Nanobody substitutions against a Rhizobium DUF736 protein

The nanobody covers a patch of beta strands and adjoining loops on its target, a DUF736 domain-containing protein from Rhizobium. All structures and binding outcomes here are computed predictions, not measurements.

Target sequence: MTTIGKFKKSNNNAFSGGIFTVELQSSDVHIIPFSTPVSANAPSHRVIVGGVEIGVAWTRLAPKDGHYLRLDLDEPSFAAPIYADLFKDQIGEGFTLVLARGATPQGGG

Starting nanobody: QVQLVESGGGLVQAGGSLRLSCAASGLTFSNYNTGWFRQAPGKEREFVAAIFTDGSTYYADSVKGRFTISRDNSKNTQYLQMNSLKPEDTAVYYCAADVPDSYYSYGSILYWGQGTQVTVSS

Predicted complex (target, then binder):
Amino acid sequence: MTTIGKFKKSNNNAFSGGIFTVELQSSDVHIIPFSTPVSANAPSHRVIVGGVEIGVAWTRLAPKDGHYLRLDLDEPSFAAPIYADLFKDQIGEGFTLVLARGATPQGGG
Amino acid sequence: QVQLVESGGGLVQAGGSLRLSCAASGLTFSNYNTGWFRQAPGKEREFVAAIFTDGSTYYADSVKGRFTISRDNSKNTQYLQMNSLKPEDTAVYYCAADVPDSYYSYGSILYWGQGTQVTVSS
């Protein structure tokens, strides 16, 4: 697992922190909940970097912490979308953003 | 279409018990990570419990030891047994289902039920 960011949870289920990859280097990242889901399958949060929305996040279930946020980040300068998972740290009140393994490309399709 | 339908909510005195059920159609629970969330008025939705495809479980600290999640694959139904209920357990309880974390694709997400009200009086 590759750590690409660190966050703190703020008021009302929002997160603030930084993401540091080759494609994205910012300490001004906010993960902000939508006030009401549009549908059962709608994302739960939007992801804002430097005031610009570059992605969304979904609430997911996982054995480690019971649940986590999956971020789907895509911006025109990226070679490919960045998928990452936000997990609560075992110690302290922080959260760690971990690069998620992407889908394996379909057989040369 | 996927439907998750909760039942078993109601009014119960503190110290009492309730068993919530969530029946699924349009998906097979045994292939999903599933669980329960709850939301009290004016508060954010919070995680309660989950049961995973391998049968392992996870509980929020506030309910550990009092609540038990289980699944009956033959009925395509998950359950939340809630014992030693407290007034702070009062909330709408939502069933949730999510794909296993073995493949990432754009738009793959958690499914939600419509919720069932649980009210715990003192």

Numbering is sequential along each chain, without an antibody scheme. Each mutant is compared with the parent, the best design so far. Residues belong to the nanobody unless marked as the target's.

1. What do Tyr103Gly and Leu110Ile do in CDR3, where Tyr103 rests on target Ala103 and Leu110 on target Thr59 and Leu61? Result: Predicted affinity rises, and both are kept. Gly103 has no steady contact, while Ile110 retains target Thr59, now also touched by Trp112. Repacking there may help, but neither substitution is tested alone.

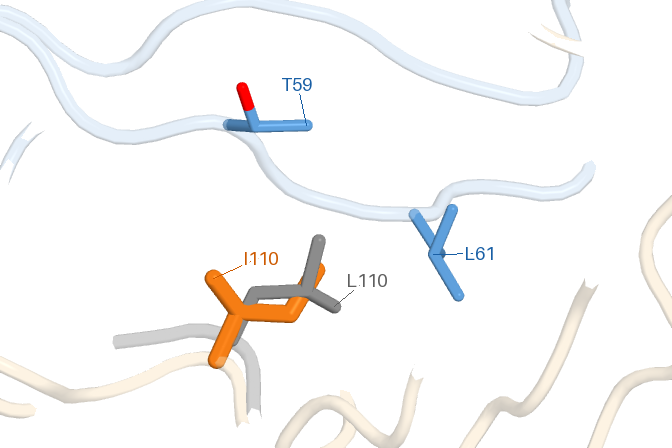
Leu110Ile, old side chain gray and new orange, with target Thr59 and Leu61 in blue. Each close-up shows one of several predicted models, with close polar atoms joined by dashes; the discussion ignores those that don't recur across predictions.

2. How does Gly107Arg fare, replacing a CDR3 glycine that grazes target Trp58? Result: The modelled interaction gets stronger, and this mutant becomes the parent. Arg107 forms a salt bridge with target Asp72, a likely source of the gain, since glycine has no side chain to offer that acid.

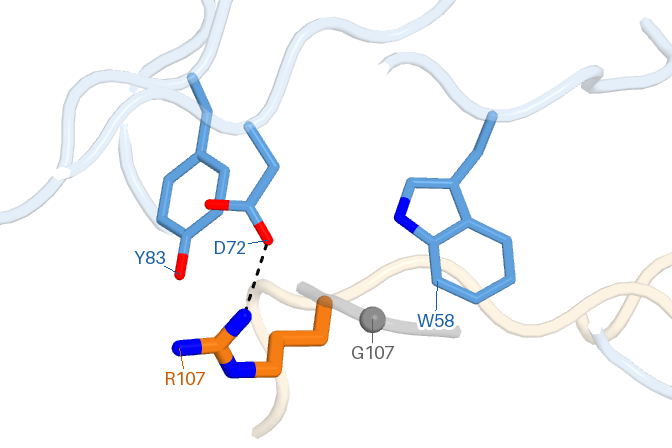
Gly107Arg with target Trp58, Asp72 and Tyr83.

3. In CDR3, Asp101 forms salt bridges with target Arg60 and Arg70, while Tyr104 has no steady partner. What follows from Asp101Tyr with Tyr104Thr? Result: Predicted affinity falls sharply, so the parent stays. Neither new residue settles against the target, and Phe47, Tyr106 and Trp112 lose contacts. Removing the charge that pairs with the arginines is a plausible cause.

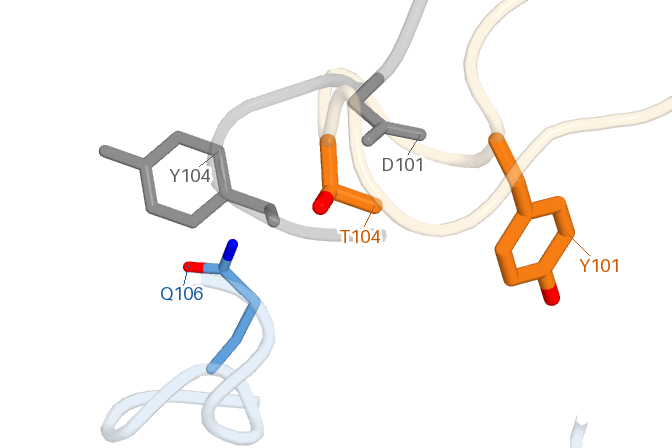
Asp101Tyr and Tyr104Thr with target Gln106, the parent overlaid on the mutant's pose.

4. What if CDR3 takes Gly103Arg and Arg107Gly, where Gly103 brushes target Ala103 and Arg107 pairs with target Asp72? Result: The mutant underperforms in silico and is dropped. Arg103 only skims target Ala103 and Thr104, Gly107 cannot pair with the acid, and Asp101 loses its salt bridges. The placement of a charge seems to matter, since net charge is unchanged.

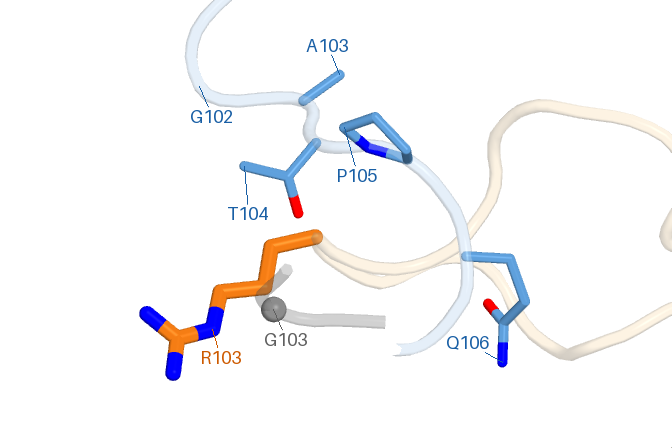
Gly103Arg beside the target stretch from Gly102 to Gln106.

5. Phe52 in CDR2 lies against target Leu61, Ala62 and Pro63. What does Phe52Asn do? Result: It is predicted to be harmful, and Phe52 stays. Asn52 retains only target Pro63. Tyr58 gains packing and a hydrogen bond to that proline's backbone, but Phe47, Asp101 and Tyr106 lose contacts. A small amide probably covers this nonpolar patch less well than a ring.

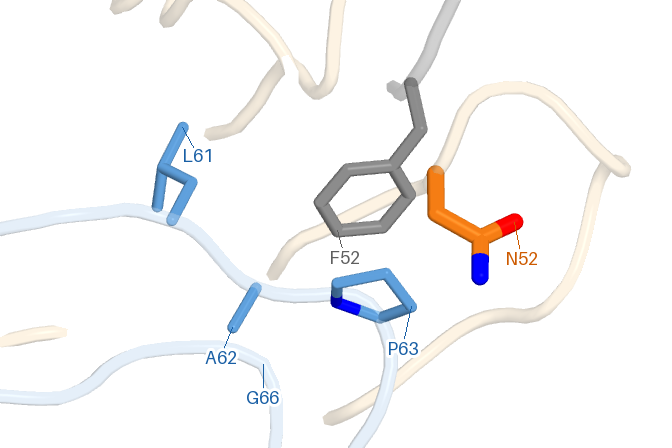
Phe52Asn with target Leu61, Ala62, Pro63 and Gly66.

6. How do Tyr104Phe and Ile110Val fare in CDR3, where Tyr104 lacks a stable contact and Ile110 touches target Thr59? Result: The modelled interaction gets much weaker, and both are discarded. No reliable binding pose emerges, so contacts cannot show whether the lost hydroxyl, the lost methyl or both are responsible.

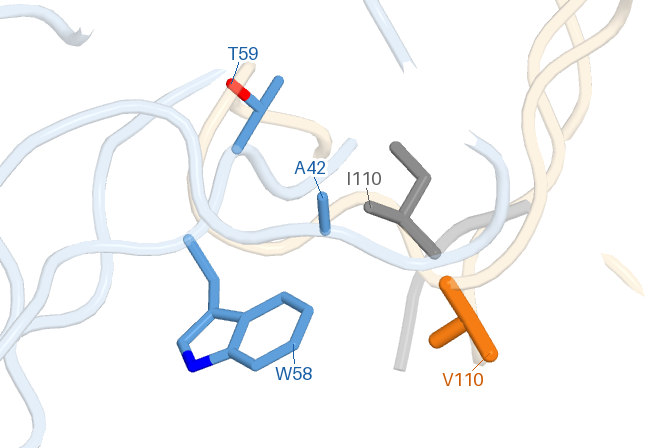
Ile110Val on the parent's pose, with target Ala42, Trp58 and Thr59.

7. In CDR3, Ser108 sits against target Trp58 and Arg60, hydrogen bonding to the latter, and Ile110 meets target Thr59. What comes of Ser108Asp with Ile110Phe? Result: Predicted affinity falls steeply, and the parent stands. The complex cannot be modelled with confidence. Either the added charge or the bulky ring might fit poorly against this strand.

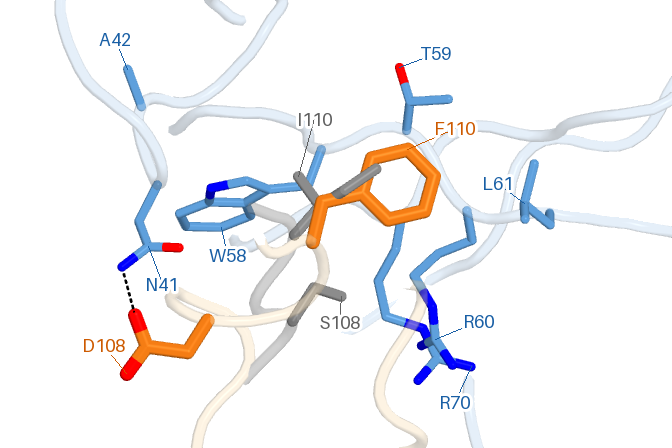
Ser108Asp and Ile110Phe with target Trp58, Thr59, Arg60 and Arg70.

8. Asp98 in CDR3 nestles against target Arg60 and Leu61, forming a salt bridge with the first and a hydrogen bond to the backbone of the second. What happens when Asp98Gln joins Ile110Val, next to target Thr59? Result: The pair is predicted to be very harmful and is not kept. No dependable pose is found. Glutamine may be too long, though Val110, also present in mutant 6, could be responsible.

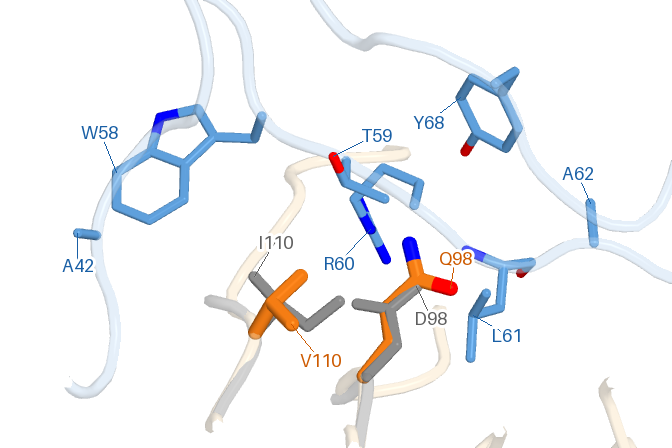
Asp98Gln and Ile110Val on the parent's pose, with target Thr59, Arg60 and Leu61.

9. What does Asp98Val do alone, at the same contact with target Arg60 and Leu61? Result: It underperforms badly in silico, leaving the parent unchanged. The nanobody's placement becomes uncertain, probably because valine's branched, nonpolar side chain cannot hydrogen bond to the target backbone.

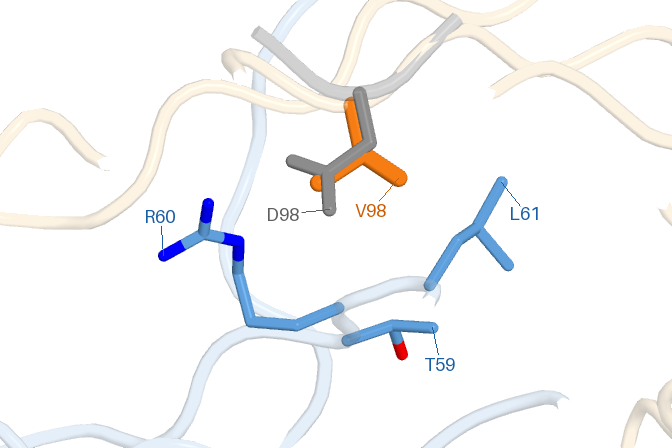
Asp98Val on the parent's pose, with target Thr59, Arg60 and Leu61.

10. What about Asp101Tyr with Gly103Ser, replacing the CDR3 partner of target Arg60 and Arg70 and a glycine that grazes target Ala103? Result: The modelled interaction gets far weaker, and neither is retained. There is no trustworthy pose to inspect. Together with mutant 3, this suggests that Asp101 matters, although it is never changed alone.

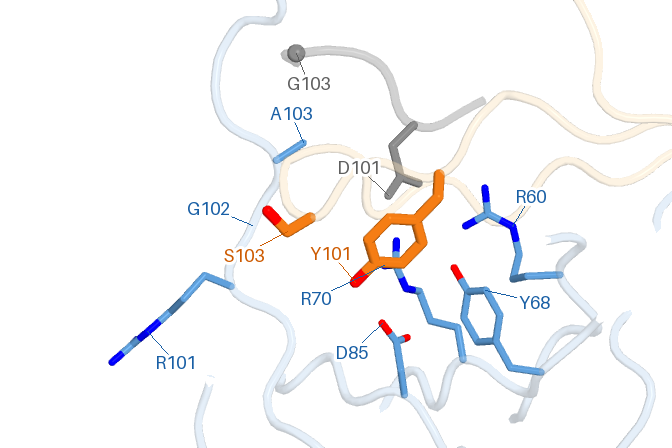
Asp101Tyr and Gly103Ser on the parent's pose, with target Arg60, Arg70 and Ala103.

11. Tyr106 in CDR3 leans on target Tyr83, Gly102 and Ala103. What is the effect of Tyr106Phe? Result: It is predicted to be harmless but no real gain, so Tyr106 stays. Phe106 contacts target Tyr83, Ala100 and Ala103, suggesting that the hydroxyl adds little in this parent.

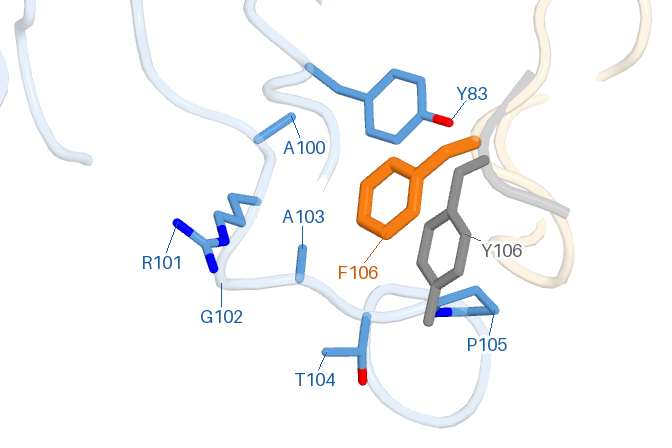
Tyr106Phe with target Tyr83, Ala100, Gly102 and Ala103.

12. How does Asp98Asn fare, given this CDR3 aspartate's salt bridge with target Arg60 and hydrogen bond to the backbone of target Leu61? Result: It outperforms the parent in silico and is carried forward. Asn98 gives up the salt bridge but keeps the packing and hydrogen bond, so size and polarity appear to count more than charge. Nearby, Arg107 gains a backbone hydrogen bond with target Arg60, while Ser108 loses its bond to that residue and meets target Arg70. Phe52 leaves target Leu61, and Asp101 nears the like-charged target Asp85.

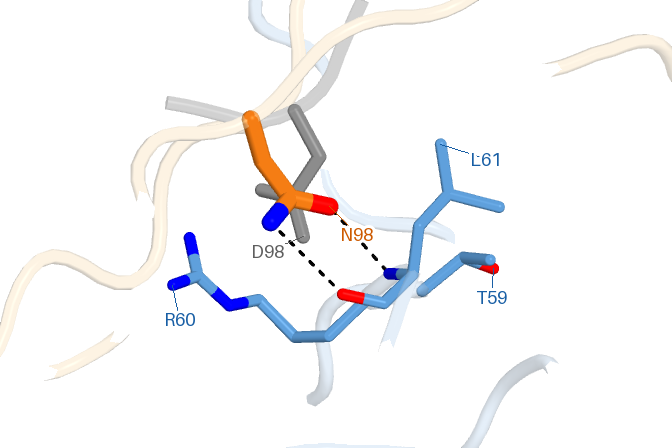
Asp98Asn with target Thr59, Arg60 and Leu61.

13. In CDR3, Ile109 touches target Trp58 and has a backbone hydrogen bond with target Arg60, while Ile110 now contacts target Thr59 and Leu61. What do Ile109Val and Ile110Leu bring? Result: Predicted affinity falls a long way, and both isoleucines stay. No convincing pose remains to explain why, and leucine at 110 is accommodated in the starting design.

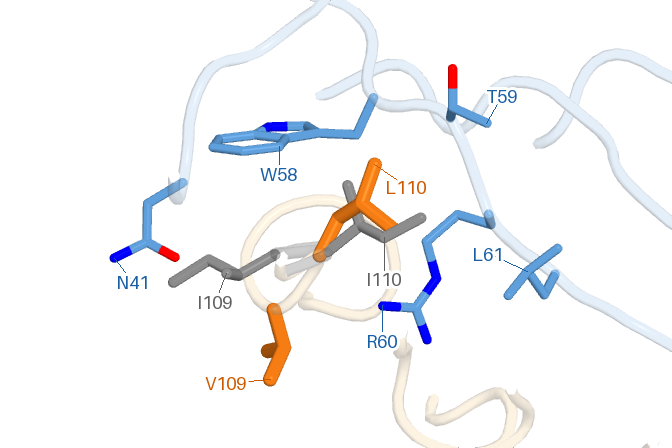
Ile109Val and Ile110Leu on the parent's pose, with target Trp58 through Leu61.

14. Asn33 in CDR1 rests on target Leu61 and hydrogen bonds to its backbone, and Arg107 in CDR3 has a backbone hydrogen bond with target Arg60. What follows from Asn33Asp with Arg107Gly? Result: The modelled interaction gets weaker, and the parent is retained. Asp33 only brushes target Leu61 and Ala62. Gly107 preserves the backbone bond, but Ser108 loses a hydrogen bond to target Asp72. Losing asparagine's hydrogen bond donor may contribute, as may losing the arginine.

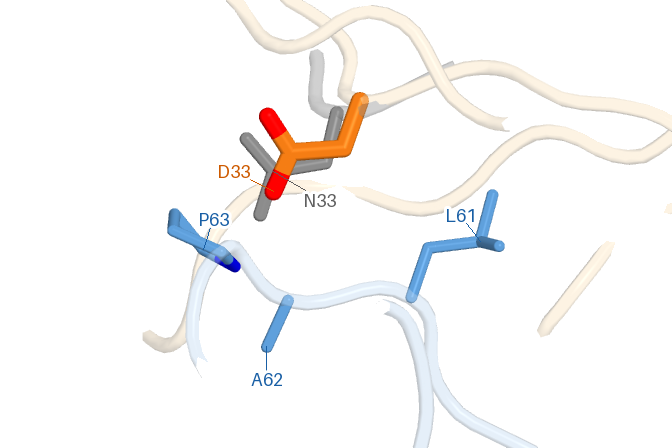
Asn33Asp with target Leu61, Ala62 and Pro63.

15. Ser108 now lies against target Trp58 and Arg70 and hydrogen bonds to target Asp72, while Ile109 engages target Trp58 and Arg60. How does CDR3 take Ser108Asp with Ile109Leu? Result: The pair is predicted to be harmful and is set aside. Asp108 scarcely reaches target Arg60, Leu109 shifts to target Asn41, and Arg107 loses its backbone bond. Repulsion between Asp108 and target Asp72 is one possible cause.

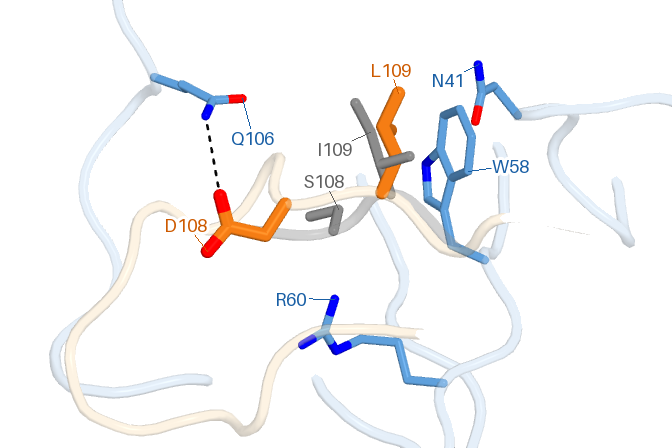
Ser108Asp and Ile109Leu with target Asn41, Trp58 and Arg60, the parent overlaid on the mutant's pose.

16. What does Ser105Leu do at a CDR3 position with no lasting target contact? Result: Predicted affinity falls heavily, and the parent stays. The nanobody cannot be placed reliably. Contacts offer no explanation, though the larger side chain may lack room in this loop.

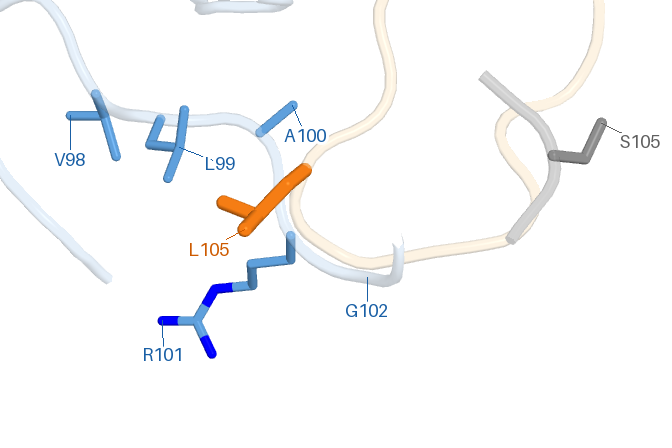
Ser105Leu on the parent's pose, with target Val98 through Gly102.

17. What if Ser105Leu comes with Tyr106Ala, whose tyrosine lies on target Ala100 and Arg101 and hydrogen bonds to the former's backbone? Result: The modelled interaction gets stronger, and both are kept. Leu105 settles against target Tyr83, Ala100 and Arg101, Ala106 lightly touches target Arg60 and Arg70, and Ile109 loses its backbone bond. Since leucine alone is predicted to be very harmful, removing the neighbouring ring probably frees this patch for it.

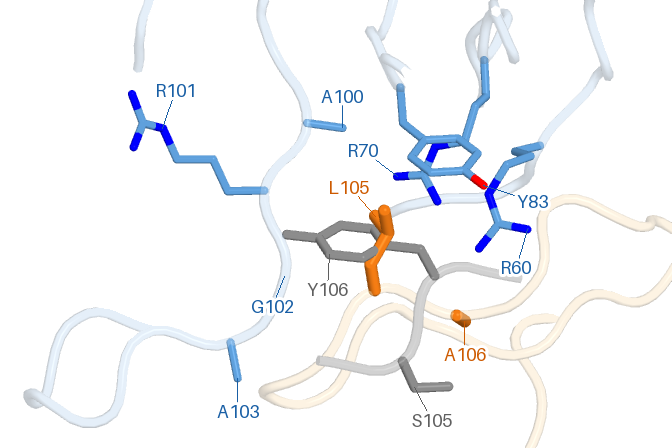
Ser105Leu and Tyr106Ala with target Arg60, Arg70, Tyr83, Ala100 and Arg101.

Mutant 17 is the best design overall and far outperforms the start in silico, with a confidently predicted interface. It carries Asp98Asn, Tyr103Gly, Ser105Leu, Tyr106Ala, Gly107Arg and Leu110Ile.

Final nanobody: QVQLVESGGGLVQAGGSLRLSCAASGLTFSNYNTGWFRQAPGKEREFVAAIFTDGSTYYADSVKGRFTISRDNSKNTQYLQMNSLKPEDTAVYYCAANVPDSGYLARSIIYWGQGTQVTVSS

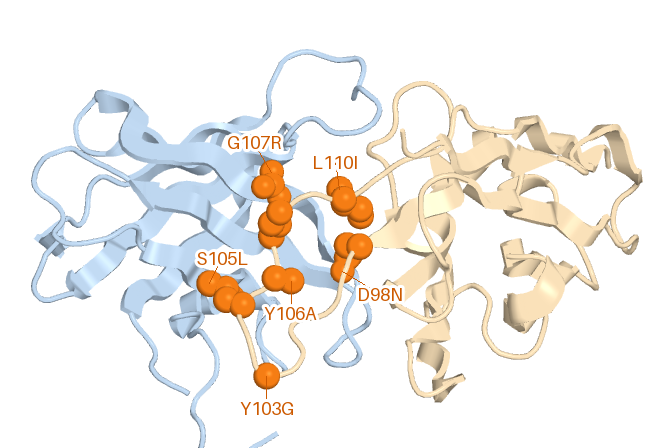
The final complex, target pale blue and nanobody pale orange, with side chains that differ from the start as orange spheres.

What does this target want from a binder? The predictions favor covering the target from Trp58 to Pro63 with nonpolar side chains, here Phe37, Phe47, Phe52, Ile109 and Ile110, while the short amides of Asn33 and Asn98 hydrogen bond to the backbone of target Leu61. They favor an acid at 101 facing target Arg60 and Arg70, a small hydroxyl side chain at 108 beside target Asp72, and arginine at 107, although its salt bridge does not persist. The patch around target Tyr83 and Ala100 appears to accept a bulky residue from either 105 or 106, with leucine followed by alanine the best pairing tried.

The predictions disfavor valine at 98, asparagine at 52, and Leu105 beside Tyr106. On the less certain evidence of paired substitutions, they also disfavor acids at 33 or 108, tyrosine at 101, and even conservative replacements of the isoleucines at 109 and 110.